Q: The target is an unannotated protein from an Actinomycetales bacterium: MAKAYEISVWKPHVGKRADFMKNWDEIAKIFKEIGVSDIKILEGVAGKDVGHIVIIQTFKNLTDNGKINDAIGENAKVKAWMKKHAKDDFATMISHDLYADA

The starting minibinder is: SELERLRDRTEDGMDELIDLGAFLLASFFRAQNLYGLARRAAEAGNDAEARRTYEQALEILAAIRRRHERRRR

Backbone model:
Amino acid sequence: MAKAYEISVWKPHVGKRADFMKNWDEIAKIFKEIGVSDIKILEGVAGKDVGHIVIIQTFKNLTDNGKINDAIGENAKVKAWMKKHAKDDFATMISHDLYADA
Amino acid sequence: SELERLRDRTEDGMDELIDLGAFLLASFFRAQNLYGLARRAAEAGNDAEARRTYEQALEILAAIRRRHERRRR
Repeated sequence: MAKAYEISVWKPHVGKRADFMKNWDEIAKIFKEIGVSDIKILEGVAGKDVGHIVIIQTFKNLTDNGKINDAIGENAKVKAWMKKHAKDDFATMISHDLYADA
Repeated sequence: SELERLRDRTEDGMDELIDLGAFLLASFFRAQNLYGLARRAAEAGNDAEARRTYEQALEILAAIRRRHERRRR
């Protein structure tokens, strides 16, 4: 089955990169516990995304992406994290896209 | 003030959707980004932009809630 990839690109606000990265380190652990196959957090070093943070979440396939996202929304740790960070203003999400292996 | 009321409504809407636990996080993050933009516009004294941007965030939150209600009903 073709793997699926949820890819988001973020622009950290001035002076807020470390805070943004800390928030995502926290939630990435919880996402993996729920069943996200892999999470990579990348920094753009050249090209259009220089200085941006790229987050790649890998899923077994598109069906699994849907199931895990539903589970994420119901998860108590995710809800607590979201409430703790709902008012944070550390970065702007430039894009969010869903891909599958061709 | 009107901007304070819009801010409070947007915050309440985000909190409500977290409690409901239904939506794609991408759509929630878009609303959260607009909330942050509206706050910064208000802090800069750009009230018209702040109002418009809060209203956009509220529209996204309402759409998420409607989709959630249809899927669970």

A: All structures and changes in binding discussed here are predictions, not measurements.

Q: How does the binder substitution I18D rank against the starting design?

A: The starting design is predicted to bind far more strongly. Its Ile18, in the first helix, rests against the target's Lys79, Met82 and Lys83, whereas the mutant cannot be placed reliably on the target. Aspartate probably suits this patch poorly because methionine and the lysine stems offer a greasy surface.

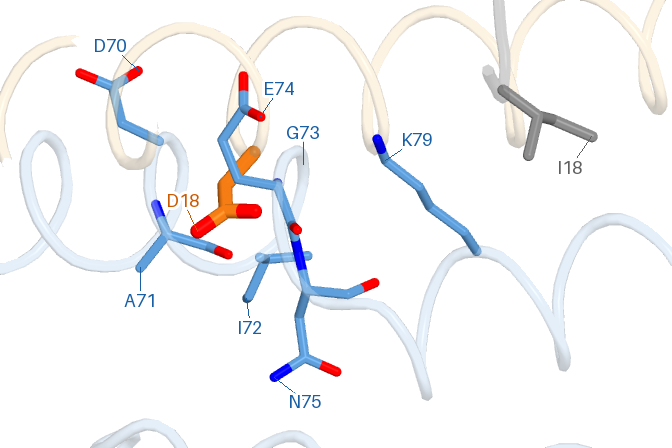
I18D overlaid on the starting complex near target Glu74, Asn75 and Lys79, with the old side chain gray, the new one orange and target residues blue. Only one of the repeated predictions is pictured each time, with dashes for its possible hydrogen bonds; the discussion ignores those that don't recur across predictions.

Q: Is Q32N an improvement?

A: No, it is a large predicted step backward. Gln32, in the binder's second helix, hydrogen-bonds to the backbone of target His85 and Ala86. Asparagine has the same amide but is a carbon shorter and may not reach, although the mutant's placement is too uncertain to tell.

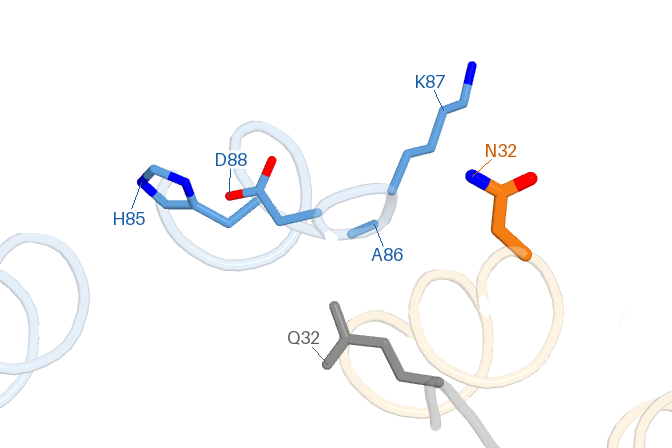
Q32N overlaid on the starting complex beside target His85, Ala86 and Lys87.

Q: Assume E43A is introduced. Is binding predicted to drop?

A: No, it is predicted to rise, and this mutant becomes the current lead. Neither residue at this second-helix position keeps in touch with the target, and binder Asn33 loses its packing against target Met93. The contacts do not explain the gain.

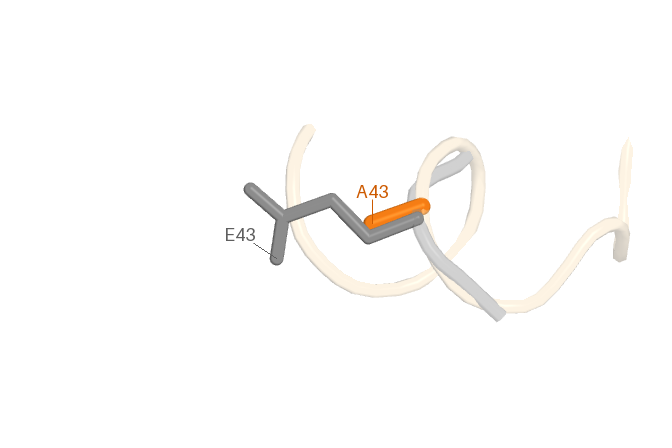
E43A, with no target residue near enough to draw.

Q: Which binds more strongly, the current lead or its E11D mutant?

A: The mutant appears stronger in the prediction and takes over as the lead. Glu11, in the first helix, lies against target Lys87 and forms a salt bridge with it. The shorter aspartate only grazes that lysine in this model, while binder Arg39 comes to rest against it. Why this helps is unclear.

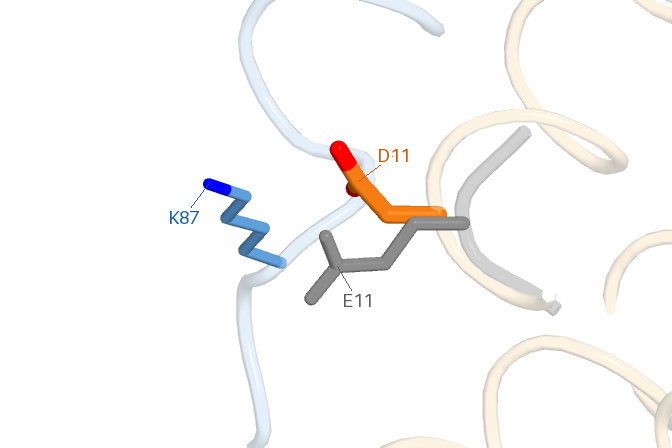
E11D beside target Lys87.

Q: Does L25M/Y35L improve on the current lead?

A: Yes, it is a predicted improvement, and both second-helix substitutions are carried forward. Leu25 touches target Phe31 and Met82, and the longer, flexible methionine also reaches Ile72 and Trp81. Binder Phe28 gains contact with Trp81 and Ala86 as well.

Leu35 gives up the tyrosine's contact with target Lys87. The binder also loses Met14's packing and Gln32's hydrogen bond with Ala86, plus Asp15's salt bridge to Lys83. Fuller hydrophobic packing may outweigh these losses, but neither substitution can be credited separately.

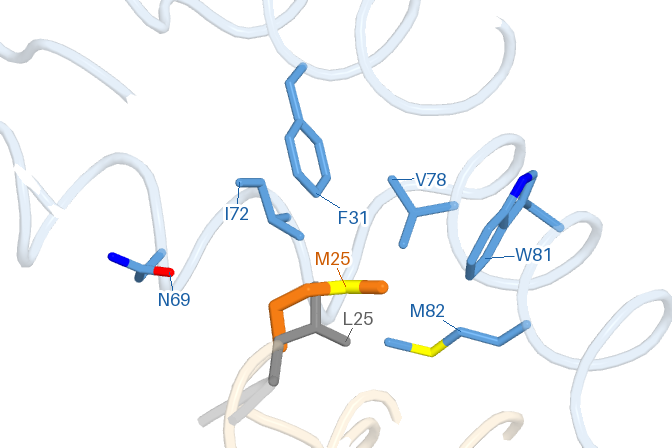
L25M among target Phe31, Ile72, Trp81 and Met82.

Q: Would F29V lower binding?

A: Yes, it is predicted to drop sharply. Phe29, in the second helix, nestles among target Trp10, Trp24, Trp81 and Met93. Valine touches only Asn69, and binder Met25 loses Ile72 and Met82. A small branched side chain apparently cannot replace a ring in this aromatic pocket.

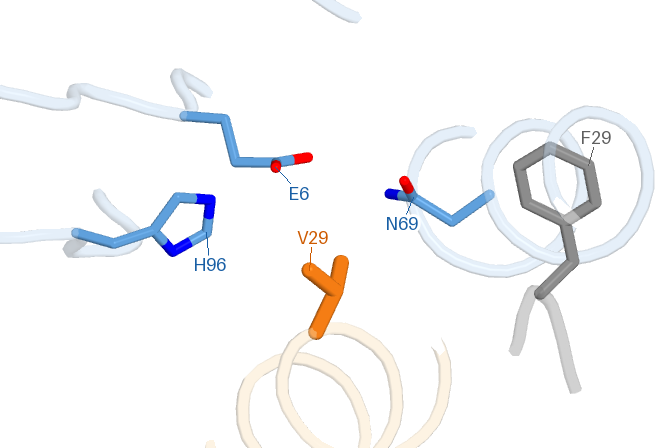
F29V near target Glu6, Asn69 and His96, with the previous binder overlaid on the mutant's complex.

Q: Where does R71Q rank against the current lead?

A: They look equivalent in the prediction, so Arg71 stays. This third-helix arginine forms a salt bridge with target Asp70, while glutamine makes no lasting contact. The bridge seems to add little, perhaps because water competes for both charges.

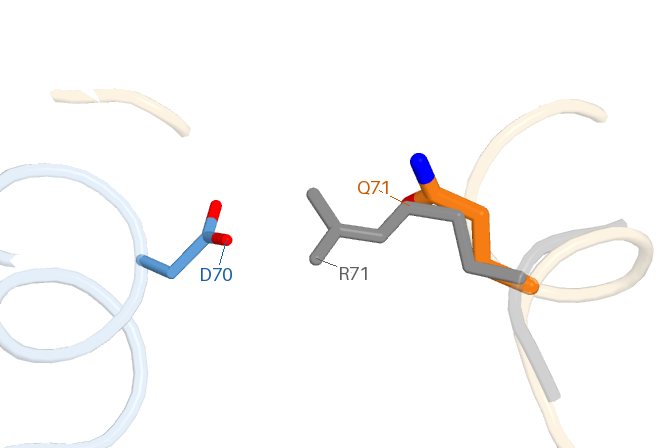
R71Q beside target Asp70.

Q: Is L20M/R39I a better binder?

A: No, it is predicted to be much worse. Leu20, in the first helix, only brushes target Lys79, and Arg39, in the second, sits near the similarly charged Lys87. Isoleucine removes that charge, yet the mutant has no dependable modelled position on the target. The lead's contacts do not explain this, and either substitution could be responsible.

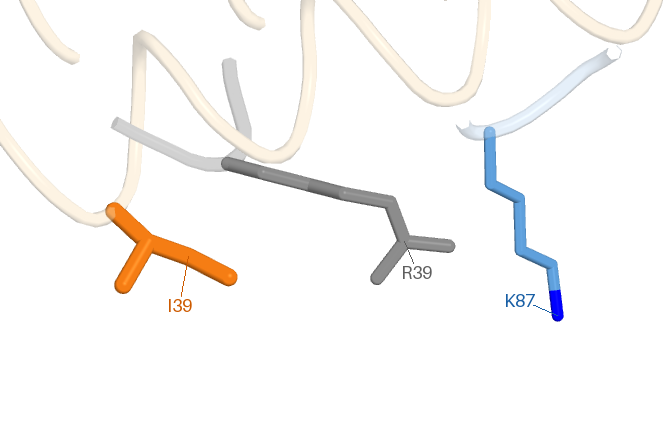
R39I overlaid on the current lead's complex beside target Lys87.

Q: Suppose R39E is made alone. Does binding fall?

A: No, it is predicted to stay level, and the lead keeps Arg39. Glutamate turns the like-charge pairing with target Lys87 into a salt bridge, and binder Asp11 also settles against that lysine. Meanwhile, binder Met25 loses target Trp81. These changes may cancel, or the charge at position 39 may matter little.

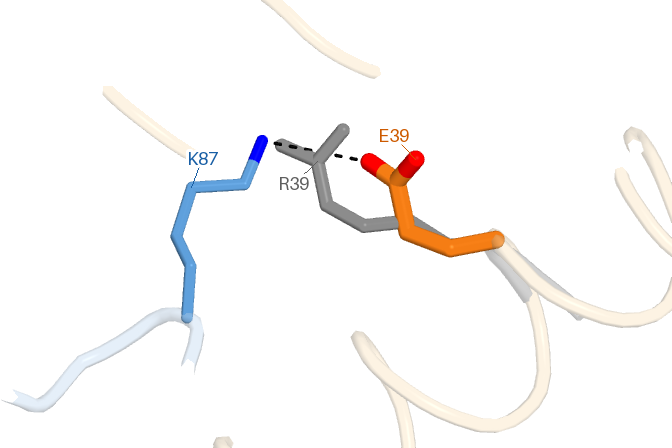
R39E beside target Lys87.

Q: Which is stronger, F23E/R40E or the current lead?

A: The lead is predicted to bind far more strongly, and the mutant finds no convincing placement. Phe23, in the loop between the binder's first two helices, lies on target Met82. Arg40, in the second helix, forms a salt bridge with target Asp89. One glutamate would put charge against a hydrophobic residue and the other would face a fellow acid, so both are plausible causes.

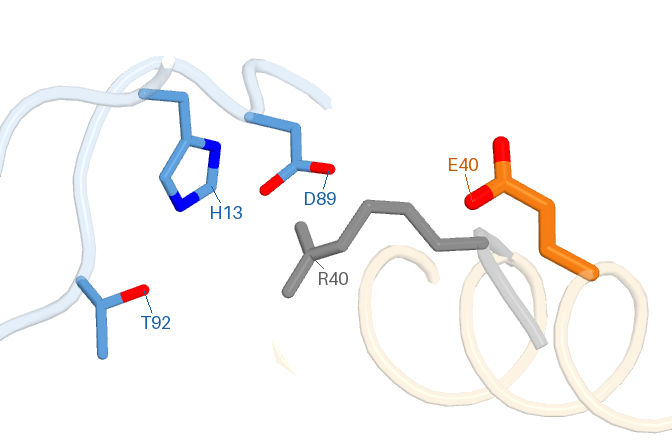
R40E overlaid on the current lead's complex near target His13, Asp89 and Thr92.

Q: Is I18A an improvement?

A: No, the prediction is a large step backward. Alanine keeps target Lys79 but loses Met82 and Lys83, and binder Asp19 loses its hydrogen bond to the Lys79 backbone. The salt bridge to Lys87, which Asp11 makes in the lead's model, passes to binder Asp15. Binder Asp11 and Met14 gain packing against Lys87 and Ala86, respectively, evidently without making up the loss. Together with I18D, this suggests that position 18 needs hydrophobic bulk.

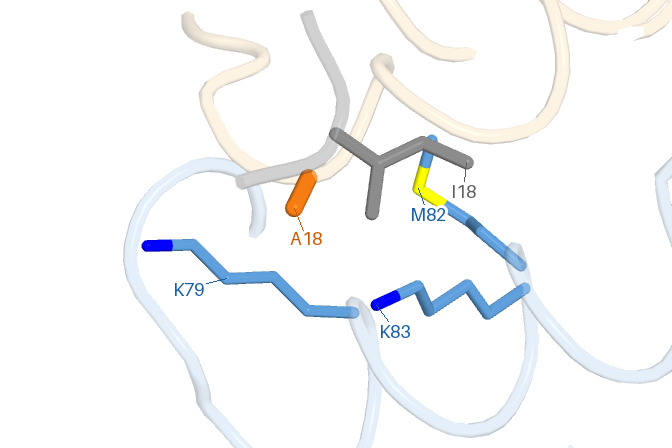
I18A beside target Lys79, Met82 and Lys83.

Q: If F28L is introduced, is binding expected to drop?

A: Yes, steeply. Phe28, in the second helix, spans target Trp81, Met82 and Ala86, but leucine reaches only Met82. Binder Phe23 also loses Met82, and Met25 loses Trp81. The flat ring probably organizes the surrounding packing in a way leucine cannot.

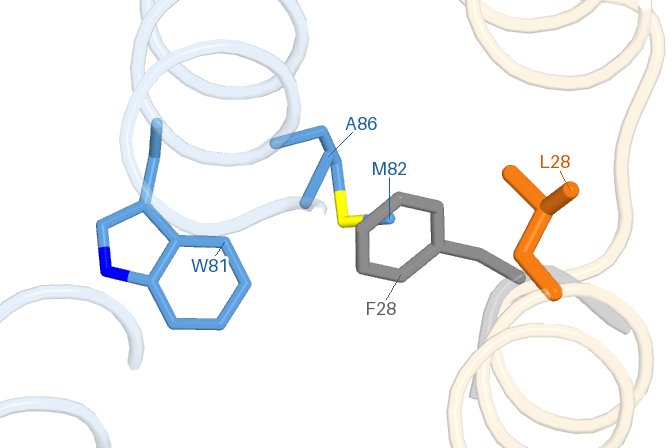
F28L beside target Trp81, Met82 and Ala86.

Q: How does M25F/Q32R rank against the current lead?

A: The lead is predicted to bind more strongly. Phe25 keeps target Phe31 and adds Trp24, but gives up methionine's contacts with Ile72, Trp81 and Met82. Arg32 preserves the hydrogen bond to the His85 backbone and leans on Ala86. Elsewhere, binder Phe28 loses Trp81, and Asn33 loses a hydrogen bond to the target's Ala91 backbone. The rigid ring may fit less well than methionine, though the arginine could contribute too.

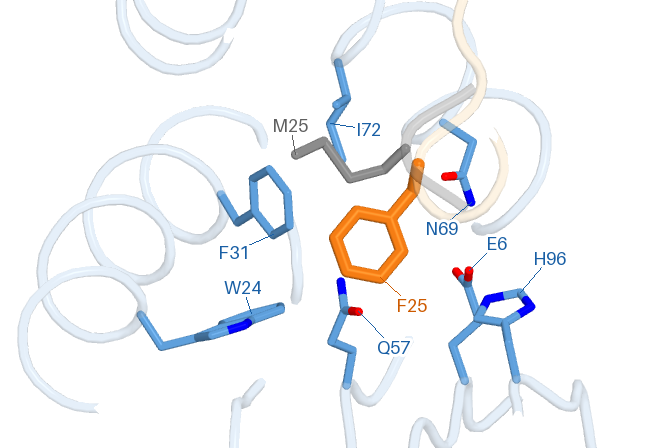
M25F near target Trp24, Phe31 and Ile72.

Q: Does F23H/F28Y improve binding?

A: No, it is predicted to be far weaker. His23 still touches target Met82, as phenylalanine does. Tyr28 lies against Met82 and Ala86 and hydrogen-bonds to their backbone, and binder Gln32 gains packing and a hydrogen bond at Ala86. However, positions 25 and 28 both lose target Trp81. The added polar contacts may be a poor trade for hydrophobic ones.

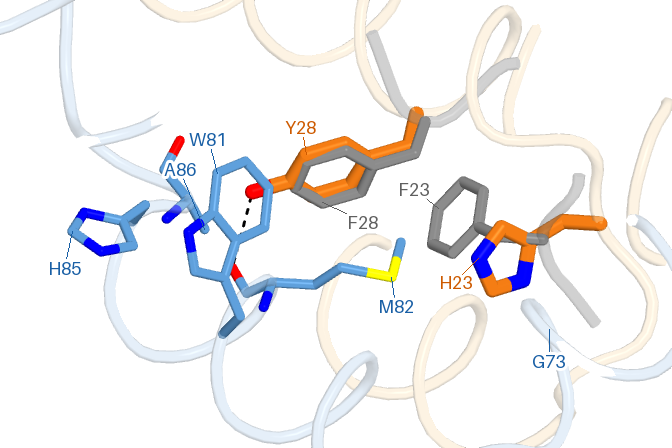
F23H/F28Y near target Trp81, Met82, His85 and Ala86.

Q: Assume only F28Y is made. Does binding drop?

A: No, it is predicted to hold level, and the lead retains Phe28. Tyrosine keeps target Trp81 and Met82 and exchanges packing on Ala86 for hydrogen bonds to the backbone of Met82 and Ala86. Binder Met25 again loses Trp81. Since tyrosine alone is tolerated, the double mutant's loss points to F23H, by itself or in combination. The smaller, more polar histidine may cover Met82 less well.

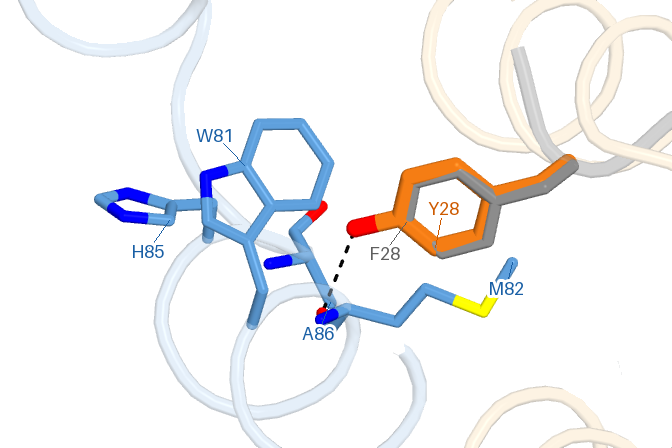
F28Y beside target Trp81, Met82, His85 and Ala86.

Q: Which ranks higher, F28H/R40N or the current lead?

A: The lead is predicted to be stronger by a wide margin, and the mutant's position on the target is unresolved. Histidine offers a smaller, polar ring where Phe28 meets target Trp81, Met82 and Ala86. Neutral asparagine cannot replace Arg40's salt bridge to Asp89. Their separate effects are unknown.

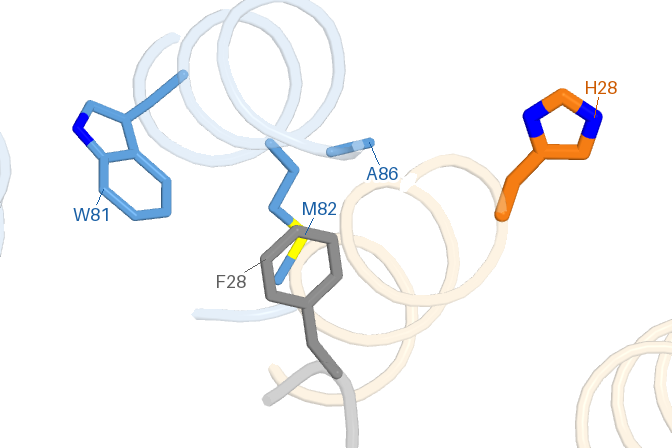
F28H overlaid on the current lead's complex beside target Trp81, Met82 and Ala86.

Q: Is E69D an improvement?

A: No, it is predicted to be on par, so Glu69 remains. Neither acid at this third-helix position engages the target consistently, which fits the lack of effect.

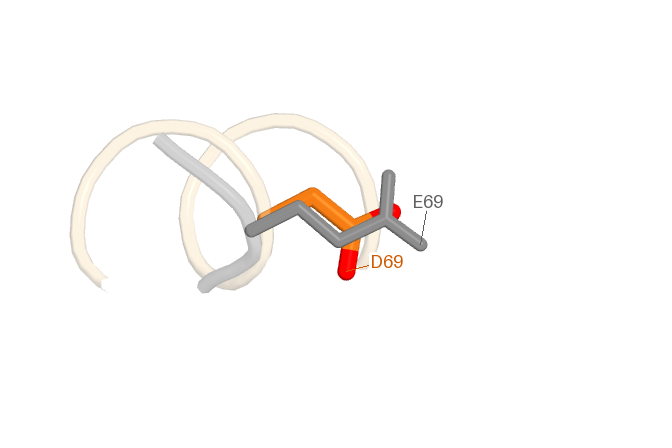
E69D, with no target residue within drawing range.

Q: Would F28W reduce binding?

A: Yes, a large drop is predicted. Tryptophan retains target Met82 and Ala86 but loses Trp81. Since leucine also fares badly and tyrosine is tolerated, the site seems to favor a single six-membered ring, with the double ring perhaps too bulky to seat properly.

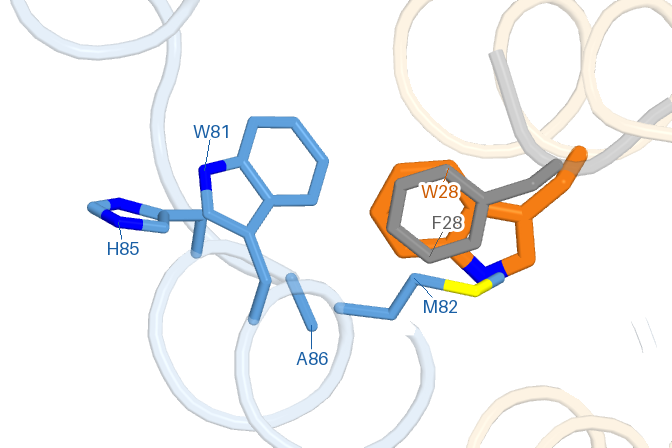
F28W beside target Trp81, Met82, His85 and Ala86.

Q: Which design is best overall?

A: The E11D/L25M/Y35L/E43A mutant, which has a confidently modelled interface and is predicted to bind far better than the starting design: SELERLRDRTDDGMDELIDLGAFLMASFFRAQNLLGLARRAAAAGNDAEARRTYEQALEILAAIRRRHERRRR

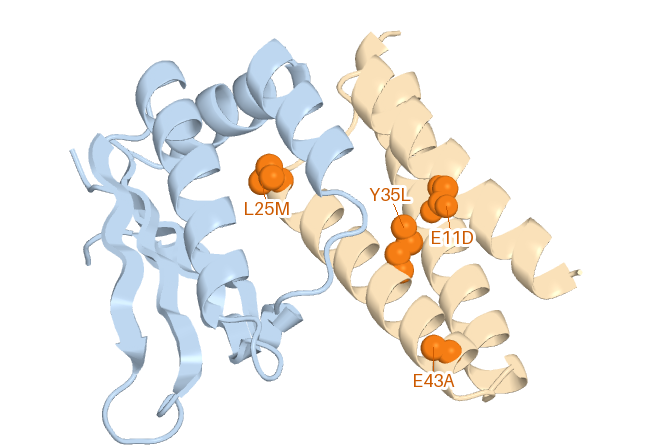
The final complex, with the target pale blue, the binder pale orange and the side chains that differ from the start as orange spheres.

Q: What does this target want from a binder?

A: The predictions favor a closely fitted hydrophobic core. Binder position 18 needs nonpolar bulk, such as isoleucine, against target Lys79, Met82 and Lys83. Phe29 fills the pocket of target Trp10, Trp24, Trp81 and Met93, and position 28 takes phenylalanine or tyrosine against Trp81 and Met82. On evidence from paired substitutions, binder Phe23 is preferred over target Met82, and Met25 suits the space among Phe31, Ile72, Trp81 and Met82.

Around that core, the models favor a side chain at binder position 32 long enough to hydrogen-bond to the target's His85 backbone, as glutamine does. Arg40 opposite target Asp89 is worth keeping, although it is never changed alone. Asp11 and Ala43 are favored for reasons the contacts leave open, while positions 39, 69 and 71 tolerate the single substitutions tried.

The predictions argue against shrinking the side chains at 18, 29 or 32, placing an acid at 18, using leucine or tryptophan at 28, and probably making 23 polar. An extra salt bridge or hydrogen bond is not, by itself, a reason to expect stronger binding.